Reshaping a nanobody against a helix-turn-helix protein

The target, a DNA-binding helix-turn-helix domain protein from Acidobacteriota: MKENFERLVEHLLAGNIFLEEAIEVLERSMIVRTLERTAGNQCEAAKRLGIHRNTLQKKLVSYGLANGRGRARRRPAKGQGRPRKPKSGAA

The starting binder, a nanobody: QVKLEESGGGLVQAGGSLRLSCAASGSIILIRFIGWFRQAPGKEREFVADISGEGVITYYADSVKGRFTIYRDNYKNTVYLQMNSLKPEDTAVYYCNAETVRRGAEYWGQGTQVTVSS

Predicted complex (target, then binder):
């Protein structure tokens, strides 16, 4: 069991994943799965997570996971038209 | 970095069904949301559906609710879009999209054509 945690840490480091990013991934996963287990009951989920309900609500907003209002989630349909362009050089 | 490869598009008659697949590879642990956009000729690219990186929370555009279902295979890094009761207005190029935690970076597949004939 400890081996799985150590392997996760090594994968994160090898992938050059920033600490804040790794913390977000873990926190999101715990929140989402706890909400699943409580059928969306935020009060019960907060209790199981050991945090205040208001704290959970702020995290849900921050992560784009807020209640039905979160479906106003609009995807930027553009602005991703610049992959790292290869050098052009002599070309 | 995340790589996305779509498949499953094709030609289908109105009322028919198709299932699109999006295989993800690379830094997939960073995915916040992965899903689908579509673009019909002469129109803006529009959101269709996505699913959280954990595979639990889904969102759908109003125009596809009740007809389309997004889900993830627990054993693969593949997201599926089951499209039922297809209409001619669903005709479009469907793009897989992943948003990651890294500064809101997004990744796109190359698209797969879906054509619904009347």
């Amino acid at each position: 069991m400890k081996e799985n945690f150590e392997r996760l840490v090594e994968h994160l480091l090898a992938g050059n994943i920033f600490l804040e990013e790794a913390i977000e991934v873990l926190e999101r996963s715990m929140i989402v799965r706890t909400l699943e287990r409580t059928a969306g009951n935020q009060c019960e989920a907060a209790k199981r997570l050991g945090i205040h309900r208001n704290t959970l609500q702020k995290k849900l907003v921050s992560y784009g996971l807020a209640n039905g209002r979160g479906r106003a989630r609009r995807r930027p349909a553009k602005g991703q038209g610049r992959p790292r362009k290869p050098k052009s050089g002599a070309a | 970095q995340v790589k996305l490869e779509e498949s499953g598009g094709g030609l289908v008659q109105a009322g028919g069904s198709l299932r699109l697949s999006c295989a993800a590879s690379g830094s997939i642990i960073l995915i916040r949301f992965i899903g689908w956009f579509r673009q019909a000729p002469g129109k803006e690219r529009e959101f269709v559906a996505d699913i959280s990186g954990e595979g639990v929370i889904t969102y759908y555009a109003d125009s596809v609710k009740g007809r389309f279902t997004i889900y993830r295979d627990n054993y693969k890094n593949t997201v599926y879009l089951q499209m039922n009761s297809l209409k001619p207005e669903d005709t479009a190029v469907y793009y897989c999209n992943a948003e990651t935690v890294r500064r809101g970076a997004e990744y796109w597949g190359q698209g797969t054509q879906v054509t619904v004939s009347s």

The site centers on the target's helical stretch from Glu21 to Glu36, flanked by loops around Ile17 and Leu65 and by an arginine-rich tail. All three nanobody binding loops, CDR1 to CDR3, reach it. Numbering runs sequentially along each chain, not by an antibody scheme.

Every structure and change in binding here is computed, not measured. Each design is compared with the baseline, the best design so far. Swapped residues are always the binder's, and the residues they touch are the target's.

The first design makes the swap E106D in CDR3, where Glu106 has no steady contact with the target. The change is predicted to be neutral for binding. The pose shifts, but Asp106 only grazes Gln80 and Gly81, so side-chain length probably matters little here. The baseline stays.

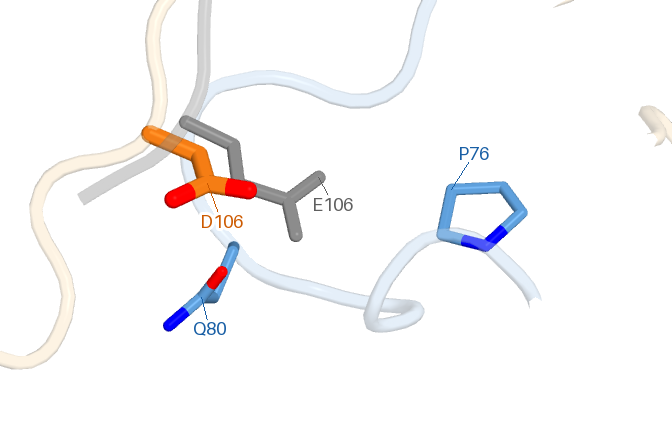
E106D near the target's Pro76 and Gln80, with the old side chain in gray, the new one in orange and target residues in blue. These views use one predicted model apiece and draw its polar contacts as dashes; the text goes by what most predictions agree on, which may be fewer bonds.

F33K replaces a CDR1 phenylalanine that rests against Leu65 and Arg73. The thing to know about this swap is that it strengthens the predicted interaction. Lys33 hydrogen bonds to the backbone of Gly64, though it also sits near the like-charged Arg71. As the pose adjusts, binder Arg32 moves from Arg28 onto Tyr63, binder Ile31 makes a backbone hydrogen bond to Arg28, and binder Ser52 meets Leu65. The likely advantage is an amine that can donate a hydrogen bond, which phenylalanine's ring cannot. F33K joins the baseline.

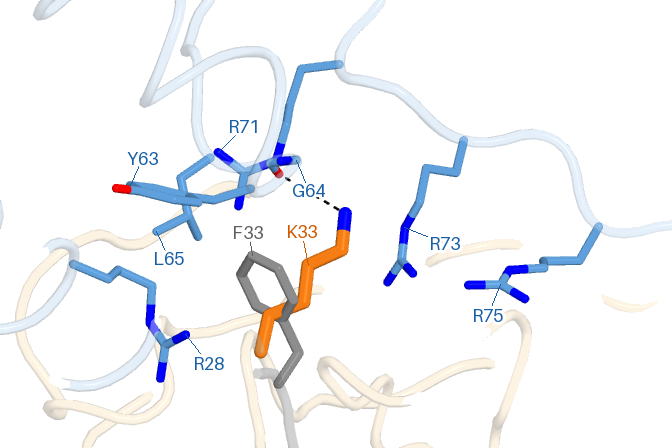
F33K with the target's Tyr63, Gly64, Leu65 and Arg71.

Let's talk about R32S with Y59K. Arg32 in CDR1 forms a salt bridge with Glu24 and leans on Tyr63, close to Arg28, while Tyr59 in CDR2 lies against Arg71 and Ala72. The pair is predicted to hurt binding badly, and no reliable pose emerges. Serine cannot form the salt bridge, and lysine adds positive charge beside an arginine, so either could be responsible.

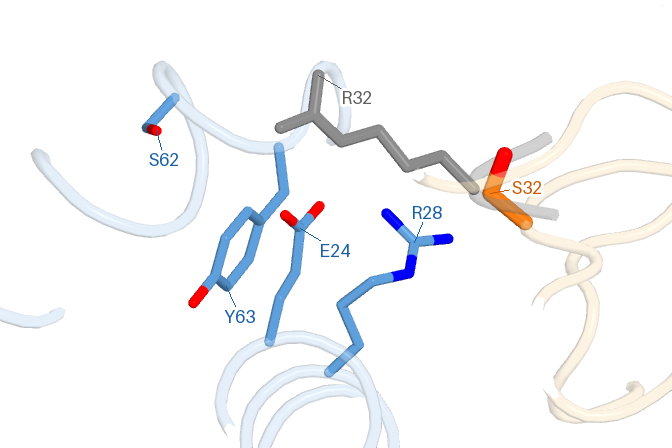
R32S with the target's Glu24, Arg28, Ser62 and Tyr63.

The next design combines I57W and Y59I in CDR2. Ile57 touches Val32 and Leu65, and Tyr59 touches Arg71 and Ala72. The change sharply weakens predicted binding, leaving the placement of the nanobody uncertain. Tryptophan may be too bulky, or isoleucine a poor substitute for a ring, but this design cannot separate the two.

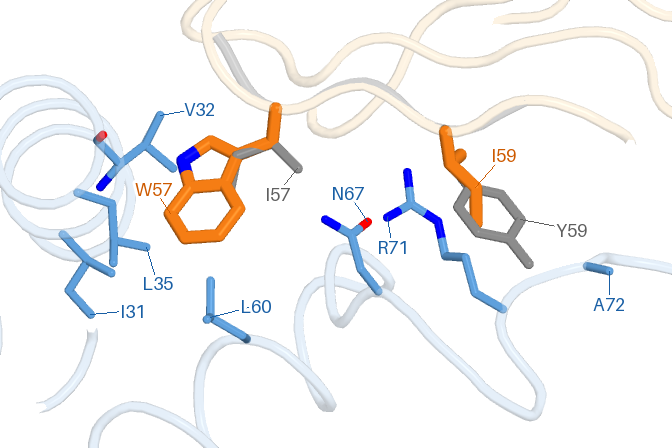
I57W and Y59I laid onto the baseline pose, near the target's Val32, Leu35, Arg71 and Ala72.

T58Y alters the CDR2 threonine between those positions, which has no lasting target contact. The thing to know here is that the modelled interaction weakens. Tyr58 finds no partner either, but the pose moves. Binder Tyr59 trades Arg71 and Ala72 for Leu65 and Asn67, and binder Phe37 loses Arg75. The cost seems to be indirect, through displaced neighbors.

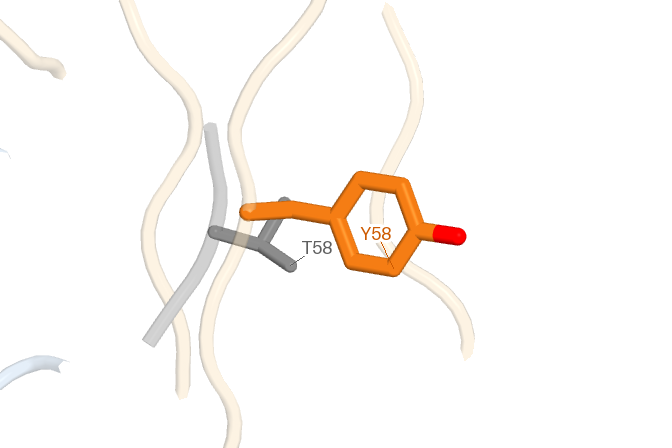
T58Y, with no target residue close enough to draw.

Now consider Y59P, which changes only the tyrosine resting on Arg71 and Ala72. It hurts predicted binding severely, with no dependable pose. Proline removes the aromatic ring and also restricts the backbone, so both the contact and the local fold may suffer.

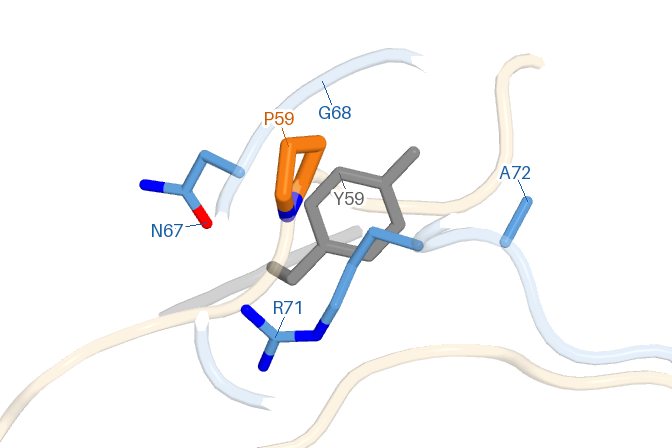
Y59P laid onto the baseline pose, beside the target's Asn67, Gly68, Arg71 and Ala72.

I57T returns to the isoleucine that touches Val32 and Leu65. The change is predicted to hurt binding greatly, and the complex has no trustworthy arrangement. Threonine is branched like isoleucine but smaller and polar, which probably suits these greasy partners poorly.

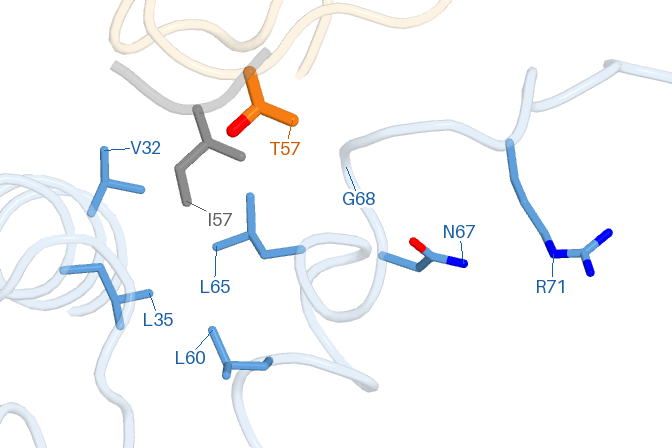
I57T with the target's Val32, Leu35, Leu60 and Leu65.

V56L lengthens a CDR2 valine that sits against Val32 and Glu36. The thing to know about V56L is that it weakens the computed interaction. Leu56 keeps both partners and adds Arg33, and binder Arg32 gains a hydrogen bond to the Ser62 backbone. However, binder Ile57 loses Leu65, Tyr59 loses Ala72 and Phe37 loses Arg75. The larger side chain may nudge its neighbors off the target.

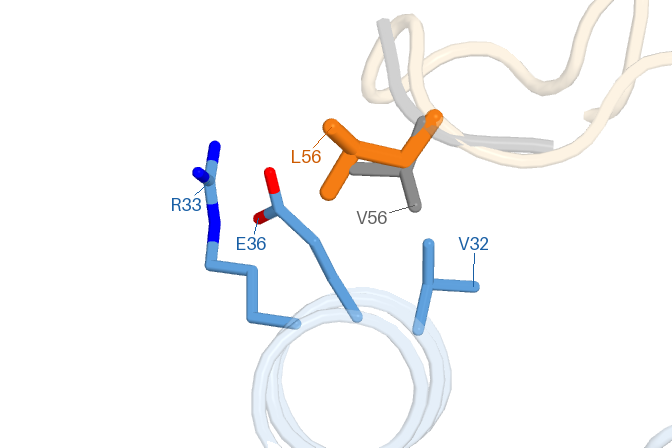
V56L with the target's Val32, Arg33 and Glu36.

Let's look at D50E with I57L, both in CDR2. Asp50 forms a salt bridge with Arg71, and Ile57 touches Val32 and Leu65. Together the swaps hurt predicted binding. Leu57 keeps both partners, but in the shifted pose Glu50 pairs with Lys85 instead, and binder Tyr59 loses Arg71 and Ala72. Letting go of Arg71 is a plausible cause, though this design alone cannot assign blame.

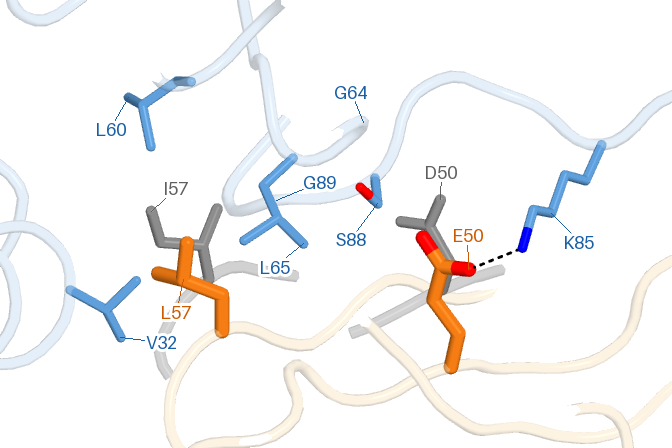
D50E and I57L with the target's Val32, Leu65 and Lys85.

L30W enlarges the CDR1 leucine that touches Ile17. The change is expected to hurt binding. Trp30 spreads across Ile17, Glu21 and Val25, and binder Glu54 gains a backbone hydrogen bond to Arg33, but binder Phe37 and Tyr59 come away from Arg75 and Ala72. The big ring seems to gain contact locally by unsettling the other side of the interface.

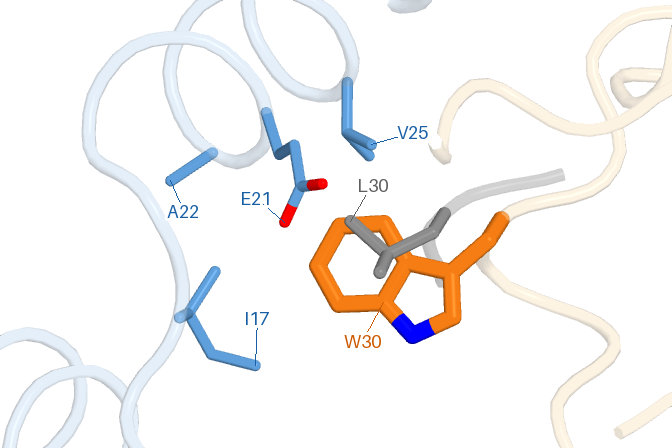
L30W with the target's Ile17, Glu21, Ala22 and Val25.

R32K keeps the positive charge of the arginine that pairs with Glu24 and rests on Tyr63. The thing to know is that it greatly weakens the predicted interaction. Lys32 leaves both partners and settles against Arg28. The pose shifts, breaking binder Lys33's hydrogen bond to Gly64 and binder Asp50's salt bridge to Arg71. Charge alone appears insufficient: arginine's flat, longer-reaching tip can probably engage a carboxylate and a ring together.

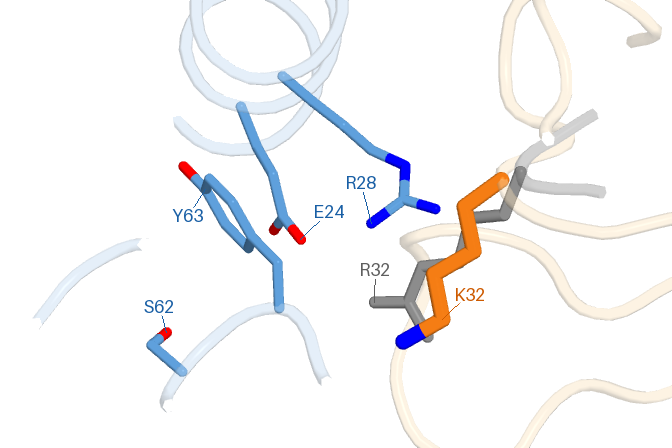
R32K with the target's Glu24, Arg28, Ser62 and Tyr63.

Let's talk about I57L on its own, again at the isoleucine touching Val32 and Leu65. It is predicted to help binding. Leu57 holds both contacts and adds a backbone hydrogen bond to Arg71. Binder Lys33 settles against Gly64 and binder Tyr59 reaches Asn67, although Phe37 loses Arg75. Leucine keeps the size and greasiness of isoleucine while moving the branch outward, which may let the loop seat better. This also points to D50E as the liability in the earlier pair. I57L joins F33K in the baseline.

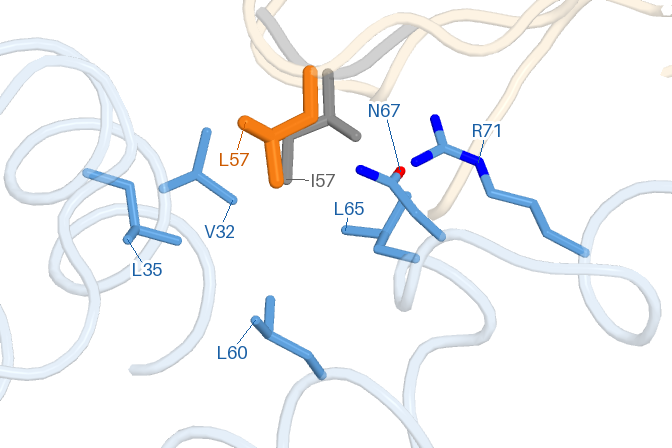
I57L with the target's Val32, Leu35, Leu65 and Arg71.

The next design pairs D50N with Y59F. Asp50 now forms salt bridges with Arg71 and Arg74, while Tyr59 lies along Asn67, Gly68 and Arg71 and hydrogen bonds to the Gly68 backbone. The change hurts predicted binding. Asn50 has no steady partner, and Phe59 touches Leu65, Asn67 and Gly68 without the hydrogen bond. Losing the charge, the hydroxyl or both could explain it.

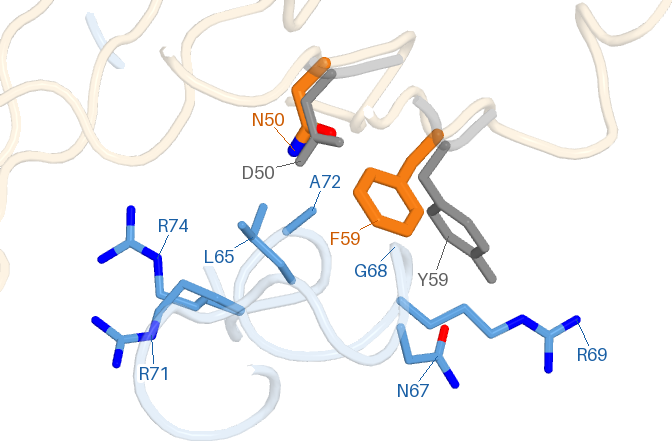
D50N and Y59F with the target's Asn67, Gly68, Arg71 and Arg74.

E99M replaces a CDR3 glutamate that forms a salt bridge with Arg74. The thing to know about E99M is that it leaves the predicted interaction about the same. Met99 only brushes Tyr63, and binder Phe37 also loses Arg74. That salt bridge may be worth little because the tail is likely flexible. The baseline is unchanged.

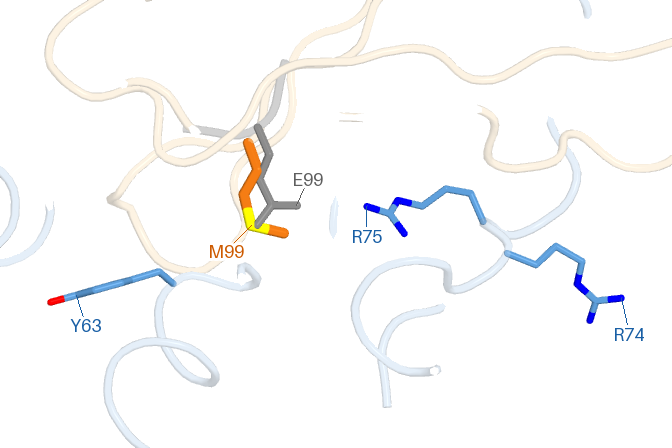
E99M with the target's Tyr63, Arg74 and Arg75.

Now take R32D with K33T in CDR1. Arg32 holds Glu24 and Tyr63, and Lys33 hydrogen bonds to Gly64 while lying against it and Leu65. The pair is predicted to hurt binding heavily, and no convincing pose is found. Aspartate would put a negative charge near Glu24, and threonine is probably too short to do lysine's job. Their separate costs are unknown.

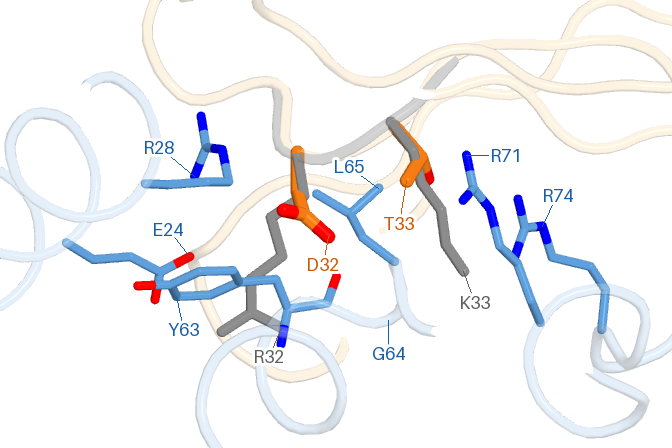
R32D and K33T laid onto the baseline pose, near the target's Glu24, Tyr63, Gly64 and Leu65.

Another design combines E99M with V101A in CDR3. Glu99 pairs with Arg74, and Val101 presses against Glu21 and Glu24. The change helps predicted binding. Met99 just skims Tyr63, and Ala101 hardly reaches the two glutamates, but the pose shifts and binder Arg102 gains contact with Phe18. Since E99M alone is neutral, the gain seems to need V101A, though that swap is not tried by itself. A smaller side chain beside the acids may give the loop room to settle. Both swaps enter the baseline.

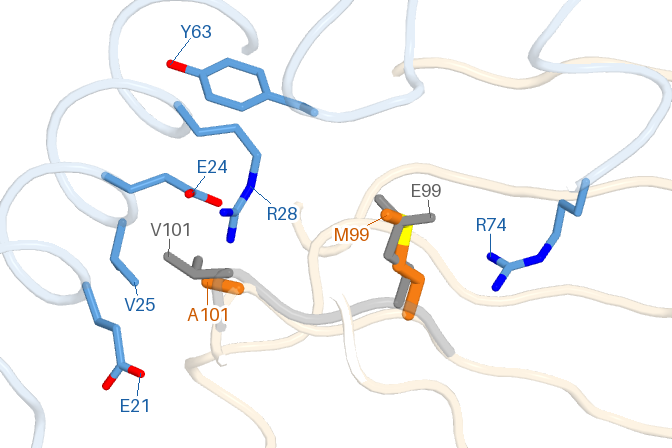
E99M and V101A with the target's Glu21, Glu24, Tyr63 and Arg74.

E54Y replaces a CDR2 glutamate that lies against Arg28, Ser29 and Val32 and forms a salt bridge with Arg28. The thing to know is that the modelled interaction becomes much weaker. Tyr54 keeps only Ser29. In the shifted pose, binder Asp50 loses its salt bridge to Arg71 and binder Tyr59 its hydrogen bond to Gly68. The charge pair with Arg28 may anchor the whole loop.

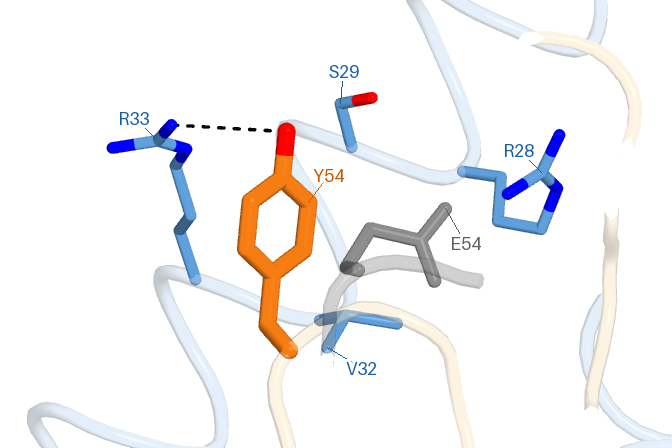
E54Y with the target's Arg28, Ser29, Val32 and Arg33.

Let's talk about E54S, which puts a small polar residue in place of that same partner of Arg28, Ser29 and Val32. It hurts predicted binding badly, and the pose becomes unreliable. Serine is unlikely to crowd anything, so lost charge and reach are a better explanation than bulk.

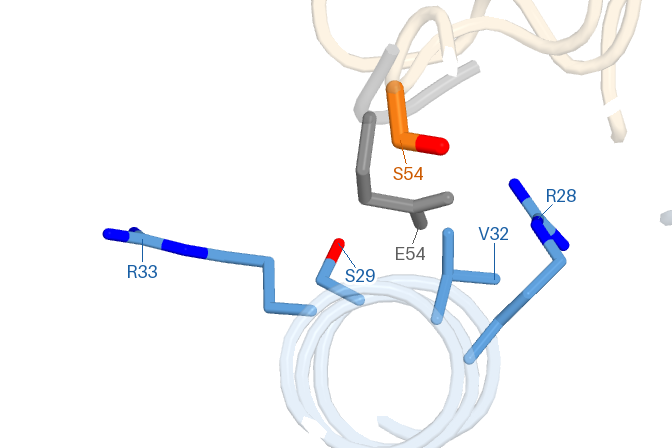
E54S with the target's Arg28, Ser29, Val32 and Arg33.

E54R reverses the charge of the glutamate paired with Arg28. The change is predicted to hurt binding severely, again without a credible pose. Arginine would face a like charge, and the aromatic, small and basic replacements together suggest that this spot needs an acid.

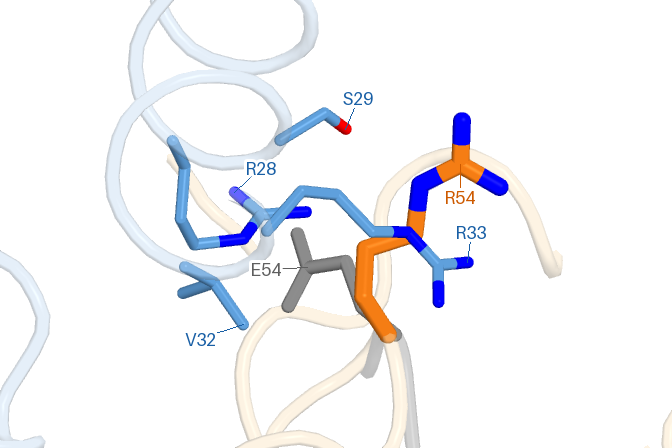
E54R laid onto the baseline pose, near the target's Arg28, Ser29, Val32 and Arg33.

The best design overall carries F33K, I57L, E99M and V101A. It is predicted to bind far better than the start, and its interface is modelled with confidence.

Its sequence: QVKLEESGGGLVQAGGSLRLSCAASGSIILIRKIGWFRQAPGKEREFVADISGEGVLTYYADSVKGRFTIYRDNYKNTVYLQMNSLKPEDTAVYYCNAMTARRGAEYWGQGTQVTVSS

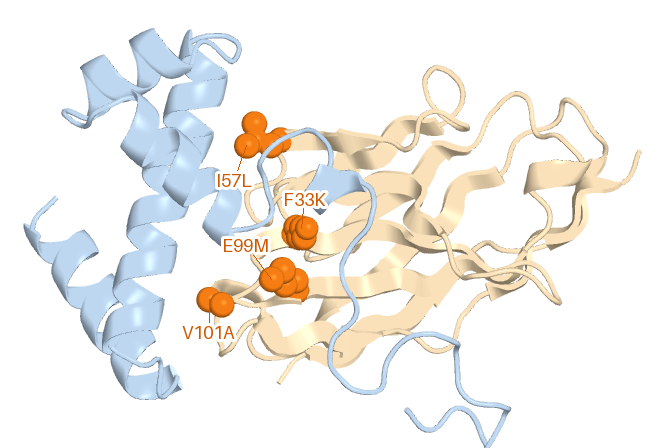
The final complex, with the target in pale blue, the binder in pale orange and the side chains that differ from the start as orange spheres.

So what does this target want? The predictions favor two specific charged anchors on the binder: Arg32 against the target's Glu24 and Tyr63, and Glu54 against its Arg28. Along the target's loop from Gly64 to Arg71, they favor Lys33 as a hydrogen bond donor and Leu57 as a medium-sized hydrophobe spanning Val32 and Leu65. They also favor keeping binder Asp50 paired with Arg71 and binder Tyr59 along Asn67 and Gly68, although the evidence there comes mostly from paired swaps. In CDR3, alanine at 101 alongside methionine at 99 is preferred, with Arg102, never varied here, holding the target's Asn16, Phe18 and Glu21.

The predictions argue against extra bulk at binder positions 30, 56 and 58, threonine at 57, proline at 59, loss of the acid at 54, and even lysine at 32. A larger side chain that touches more of the target is not favored when its neighbors lose their own contacts.